# Shaping a nanobody against ribosomal protein bS6m

The target is small ribosomal subunit protein bS6m: MPRYELALILKAMQRPETAATLKRTIEALMDRGAIVRDLENLGERALPYRISAHSQQHNRGGYFLVDFYAPTAAVESMVEHLSRDIDVIRGNIVKHPLTQELKECEGIVPVPLAEKLYSTKKRKK

The starting nanobody, numbered sequentially along its chain: QVQLQESGGGLVQPGGSLRLSCAASGTTISDILMGWYRQAPGKERELVASIGGRGRTNYAESVEGRFTISRDNVKNTLYLQMNSLKPEDTAMYYCRDYFLNSWGQGTQVTVSS

None of these binders has been made or tested; their structures and binding effects are all predictions.

## 1. Position 100

Replacing L with Q at position 100, in CDR3, is predicted to weaken binding. Both residues rest against the target's P48, and glutamine hydrogen bonds to its Y63 and R90. However, binder V2 loses target Y49 and binder T27 loses P48, suggesting that polar bonds do not repay the lost packing. The starting design remains the parent.

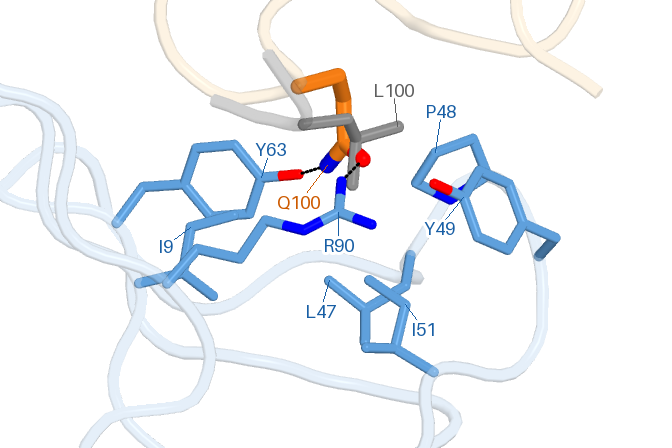
L (gray) to Q (orange) at position 100, with target residues including P48, Y63 and R90 in blue. Each close-up shows one of several predicted models, with close polar atoms joined by dashes; the text counts only contacts that most of the models share.

## 2. Position 26

With G to P at position 26, in CDR1, the modelled interface improves. Glycine only grazes the target's P48, whereas proline settles against it. The ring adds nonpolar surface and may also steady the loop. This variant becomes the parent.

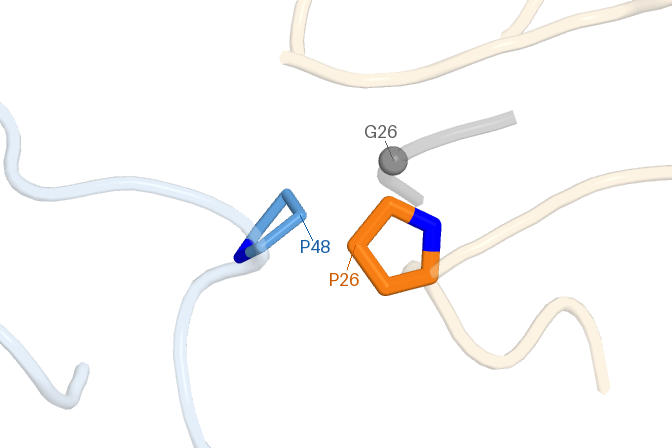
G to P at position 26, beside target P48.

## 3. Positions 30, 56 and 101

Together, S to W at position 30, R to T at 56 and N to F at 101 are predicted to be very harmful. In the parent, S30 makes a backbone hydrogen bond to target R45, and R56 in CDR2 forms a salt bridge with target D67. The variant cannot be placed reliably, so contacts cannot identify the cause.

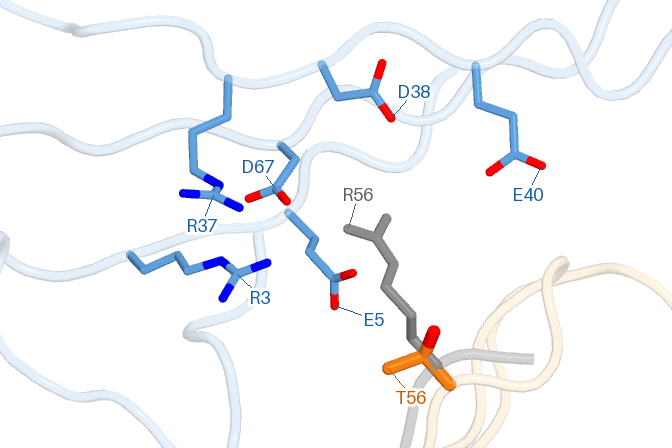
R to T at position 56, with target R3, E5 and D67.

## 4. Positions 32, 33 and 100

Combining I to V at position 32, L to T at 33 and L to I at 100 is predicted to weaken binding sharply. V32 and I100 keep their predecessors' contacts, but the smaller, polar T33 in CDR1 scarcely reaches the target's E5 and L65. That lost packing is the likeliest cause, though it is not isolated.

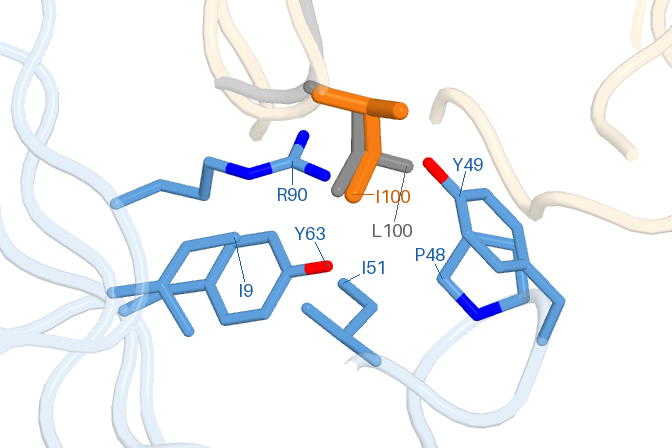
L to I at position 100, with target P48, Y49 and R90.

## 5. Positions 26, 56 and 99

After P to I at position 26, R to F at 56 and F to Y at 99, the modelled interface deteriorates. I26 still meets target P48, but uncharged F56 gives up the salt bridge to target D67. In CDR3, Y99 hydrogen bonds to the target's F64 backbone while losing its L65. The whole binder shifts, making blame hard to assign.

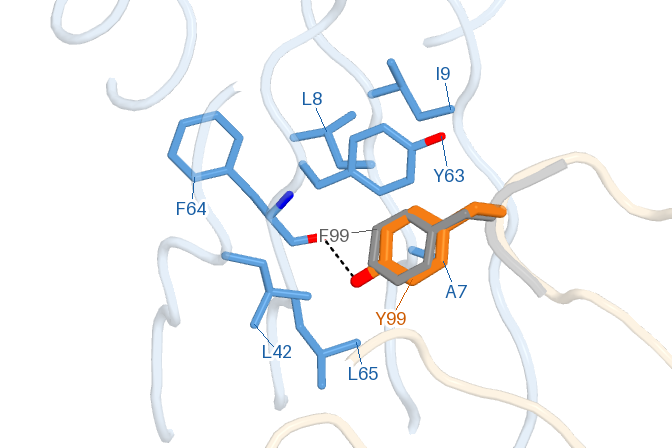
F to Y at position 99, with target A7, I9, F64 and L65.

## 6. Positions 30, 58 and 98

The combination of S to D at position 30, N to F at 58 and Y to H at 98 is predicted to strengthen binding. D30 and H98 preserve backbone hydrogen bonds to the target's R45 and N92. In CDR2, F58 lies against target R3 and H96, giving up asparagine's hydrogen bond to H96.

Binder S50 now bonds to H96 instead, and binder R56 gains a salt bridge to target E40. This rearrangement may explain the benefit, but no single replacement can claim it. All three pass into the new parent.

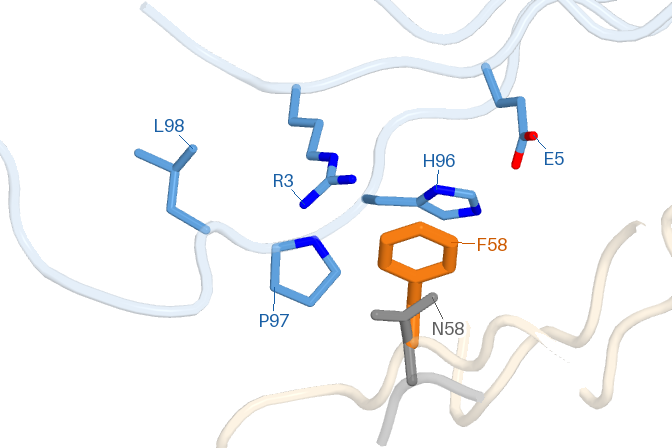
N to F at position 58, with target R3, H96 and P97.

## 7. Positions 30, 54 and 58

Changing D to T at position 30, R to Y at 54 and F to I at 58 is predicted to be highly harmful. T30 keeps its backbone bond, but Y54 in CDR2 cannot reproduce arginine's salt bridges to the target's D38 and E40. I58 leaves target R3, and binder R56 loses target E5. Poorer charge pairing probably contributes.

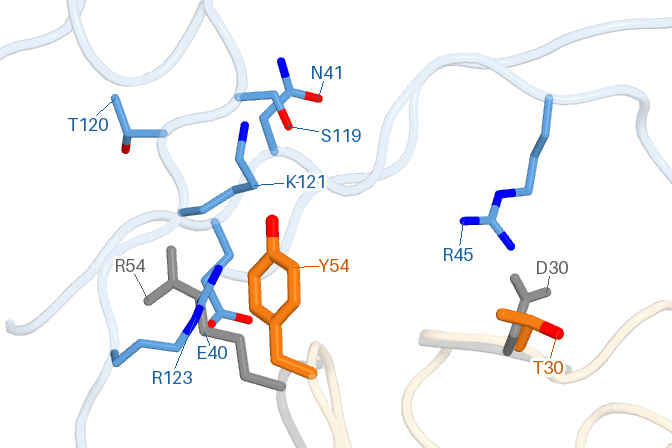
R to Y at position 54 and D to T at 30, with target E40, R45 and R123.

## 8. Positions 30, 100 and 101

With D to S at position 30, L to P at 100 and N to H at 101, the modelled interface deteriorates severely. No dependable binding arrangement emerges to explain why. Proline restricts the backbone and lacks an amide hydrogen, so it might disturb CDR3 where the parent's L100 bonds to target R90.

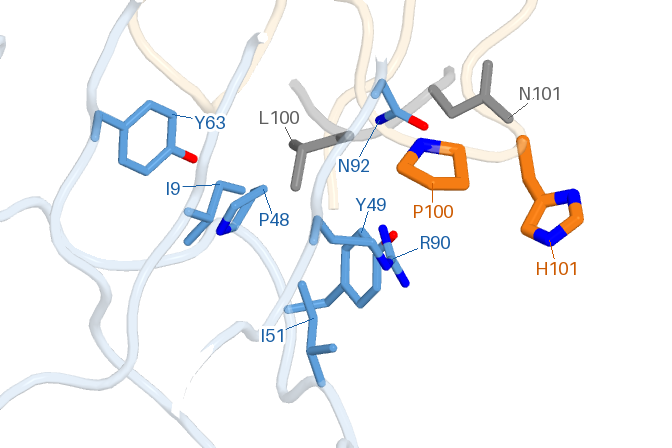
L to P at position 100 and N to H at 101, overlaid on the parent's pose, with target P48, R90 and N92.

## 9. Positions 56, 58 and 59

Replacing R with E at position 56, F with M at 58 and Y with V at 59 is predicted to weaken binding greatly. R56 pairs with the target's E5 and E40; glutamate pairs with its R3 instead, but sits near the negative D67. Charge reversal seems ill suited to this mostly acidic patch, although M58 also loses target R3. V59 stays peripheral.

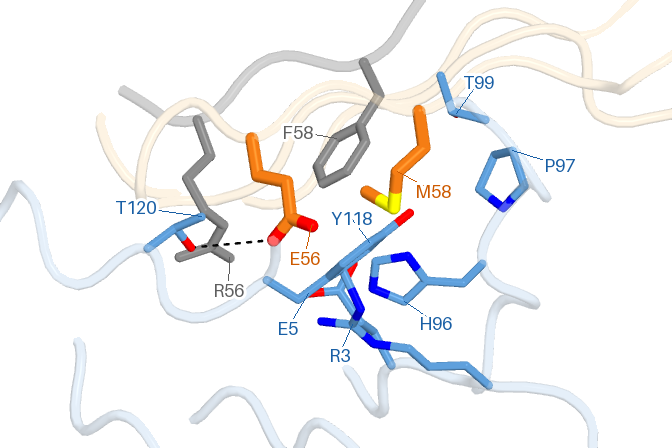
R to E at position 56 and F to M at 58, with target R3, E5 and H96.

## 10. Position 31

On its own, D to N at position 31 is predicted to be harmless, with no clear benefit. This CDR1 residue goes from brushing target R45 to hydrogen bonding with it, while binder R56 loses its bridge to target E40. The effects may cancel, and the parent keeps D31.

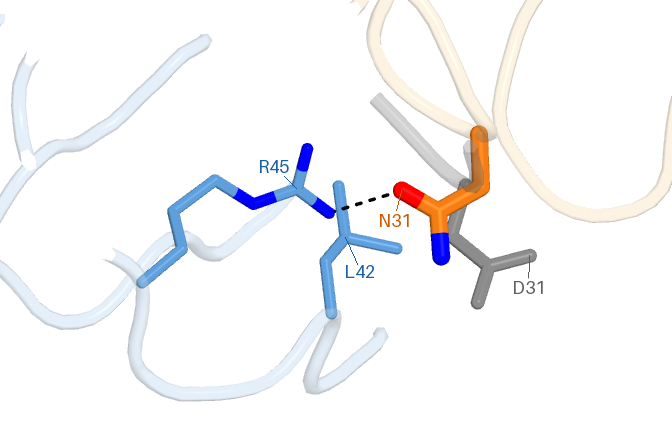
D to N at position 31, with target L42 and R45.

## 11. Positions 27, 33 and 99

A variant with T to L at position 27, L to G at 33 and F to L at 99 is predicted to bind more weakly. L27 keeps target P48, but G33 has no side chain to cover the target's L65 and V94. L99 reaches only A7, I9 and Y63 of the broad target patch that phenylalanine occupies. The binder shifts, plausibly because the smaller residues underfill this hydrophobic surface.

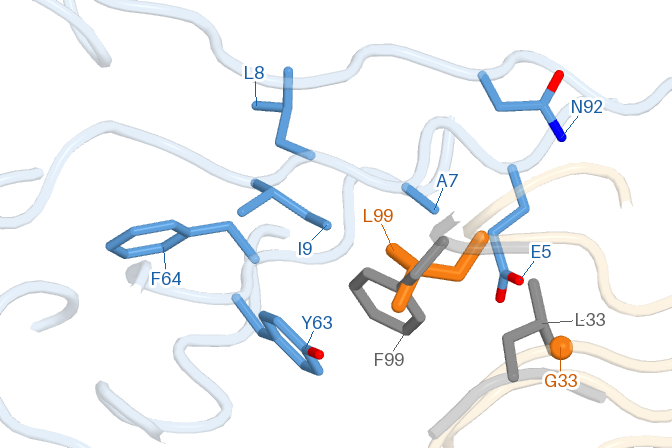
F to L at position 99 and L to G at 33, with target E5, A7, I9 and Y63.

## 12. Position 54

Replacing R with A at position 54 is predicted to be harmful. The salt bridges to the target's D38 and E40 disappear, as does binder L100's backbone bond to target R90. This lone replacement supports the idea that the acidic pair favors a long, positive partner.

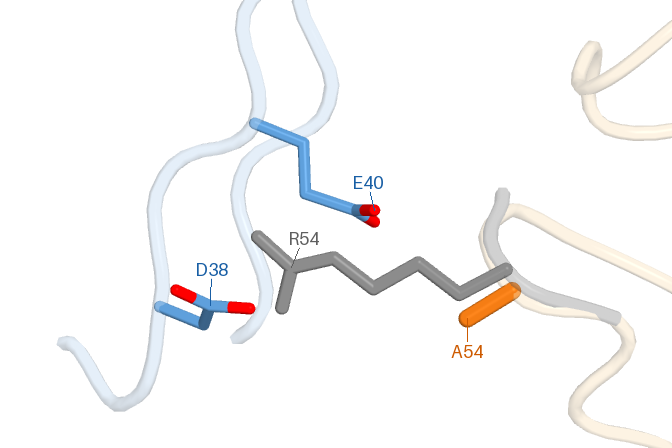
R to A at position 54, with target D38 and E40.

## 13. Position 26

P to V at position 26 leaves predicted binding about the same. Valine also rests on target P48, although binder T27 slips off it. A small nonpolar side chain may therefore suffice without proline's rigidity. The parent retains P26.

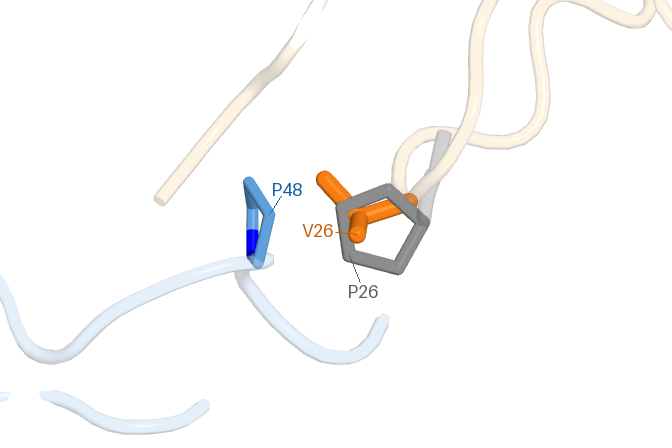
P to V at position 26 beside target P48, with the parent overlaid on the variant's pose.

## 14. Position 53

Following G to R at position 53, in CDR2, the modelled interface deteriorates badly. Glycine hardly touches the target, while arginine lies against its L42 and forms a salt bridge with its E40. However, binder R54 loses its bridge to D38 and its packing on E40. The newcomer appears to crowd out a useful neighbor.

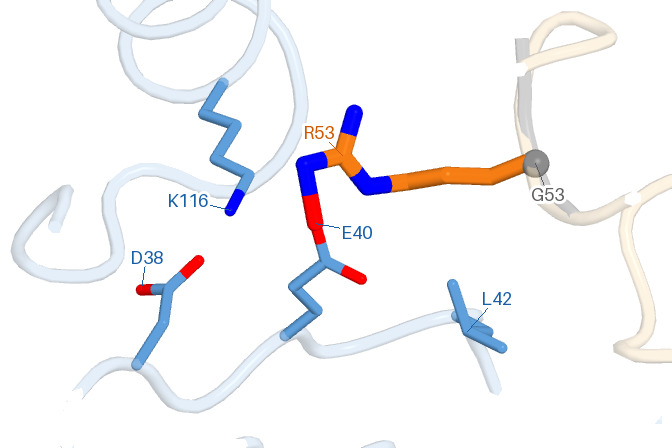
G to R at position 53 near target D38, E40 and L42, with the parent overlaid on the variant's pose.

## 15. Positions 31, 50 and 56

Together, D to K at position 31, S to T at 50 and R to A at 56 are predicted to weaken binding substantially. K31 remains at the fringe, T50 drops the hydrogen bond to target H96, and A56 forfeits the bridges to target E5 and E40. These lost CDR2 interactions are the probable cause.

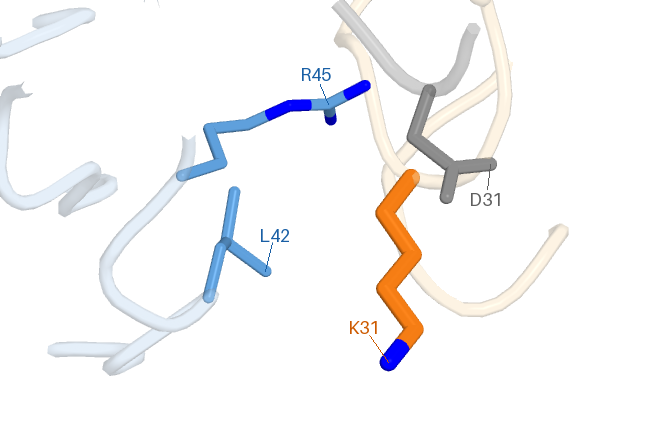
D to K at position 31, with target L42 and R45.

## 16. Positions 58, 99 and 100

With F to A at position 58, F to Y at 99 and L to I at 100, predicted binding is essentially unchanged. A58 still touches target H96, Y99 covers most of phenylalanine's patch, and I100 adds target Y49. Such gains may offset losses at binder L33, S50 and R56. This hints that I100 and Y99 were not the main problems in variants 4 and 5. The parent stays.

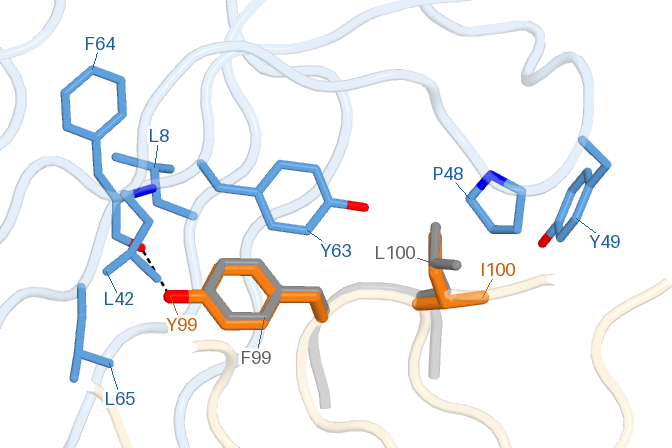
F to Y at position 99 and L to I at 100, with target P48, Y49, Y63 and F64.

## What bS6m wants from a binder

The best design overall is variant 6: QVQLQESGGGLVQPGGSLRLSCAASPTTIDDILMGWYRQAPGKERELVASIGGRGRTFYAESVEGRFTISRDNVKNTLYLQMNSLKPEDTAMYYCRDHFLNSWGQGTQVTVSS

It carries G to P at position 26, S to D at 30, N to F at 58 and Y to H at 98. Its interface is confidently modelled and predicted to be far better than the starting one.

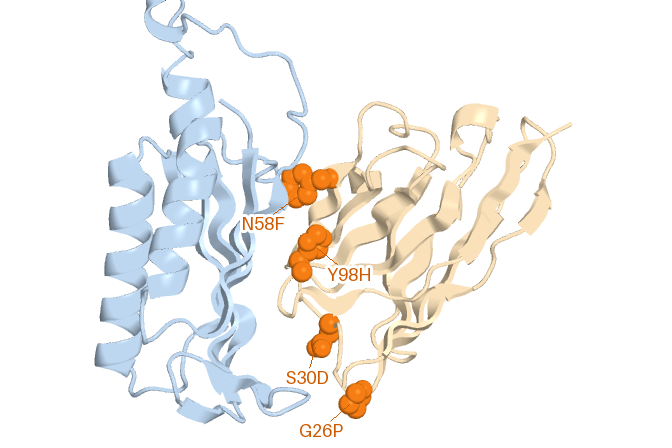
The final complex, with the target pale blue, the binder pale orange and the replaced side chains as orange spheres.

The predictions favor an aromatic residue at binder position 99, filling the target's strand surface around A7, I9, L42 and Y63. Beside it, they favor hydrophobic side chains at 33 and 100, plus proline or valine at 26 against target P48. Backbone hydrogen bonds tie binder positions 98 to 100 to the target's N92 and R90.

In CDR2, the predictions favor arginines at 54 and 56, facing the target's D38, E40 and E5, with glycine leaving room at 53. Position 58 appears more tolerant. They argue against removing or reversing those positive charges, crowding them with another arginine, or shrinking the residues at 33 and 99, though much of that evidence comes from combined replacements. A new hydrogen bond or salt bridge is worth judging alongside the contacts it displaces.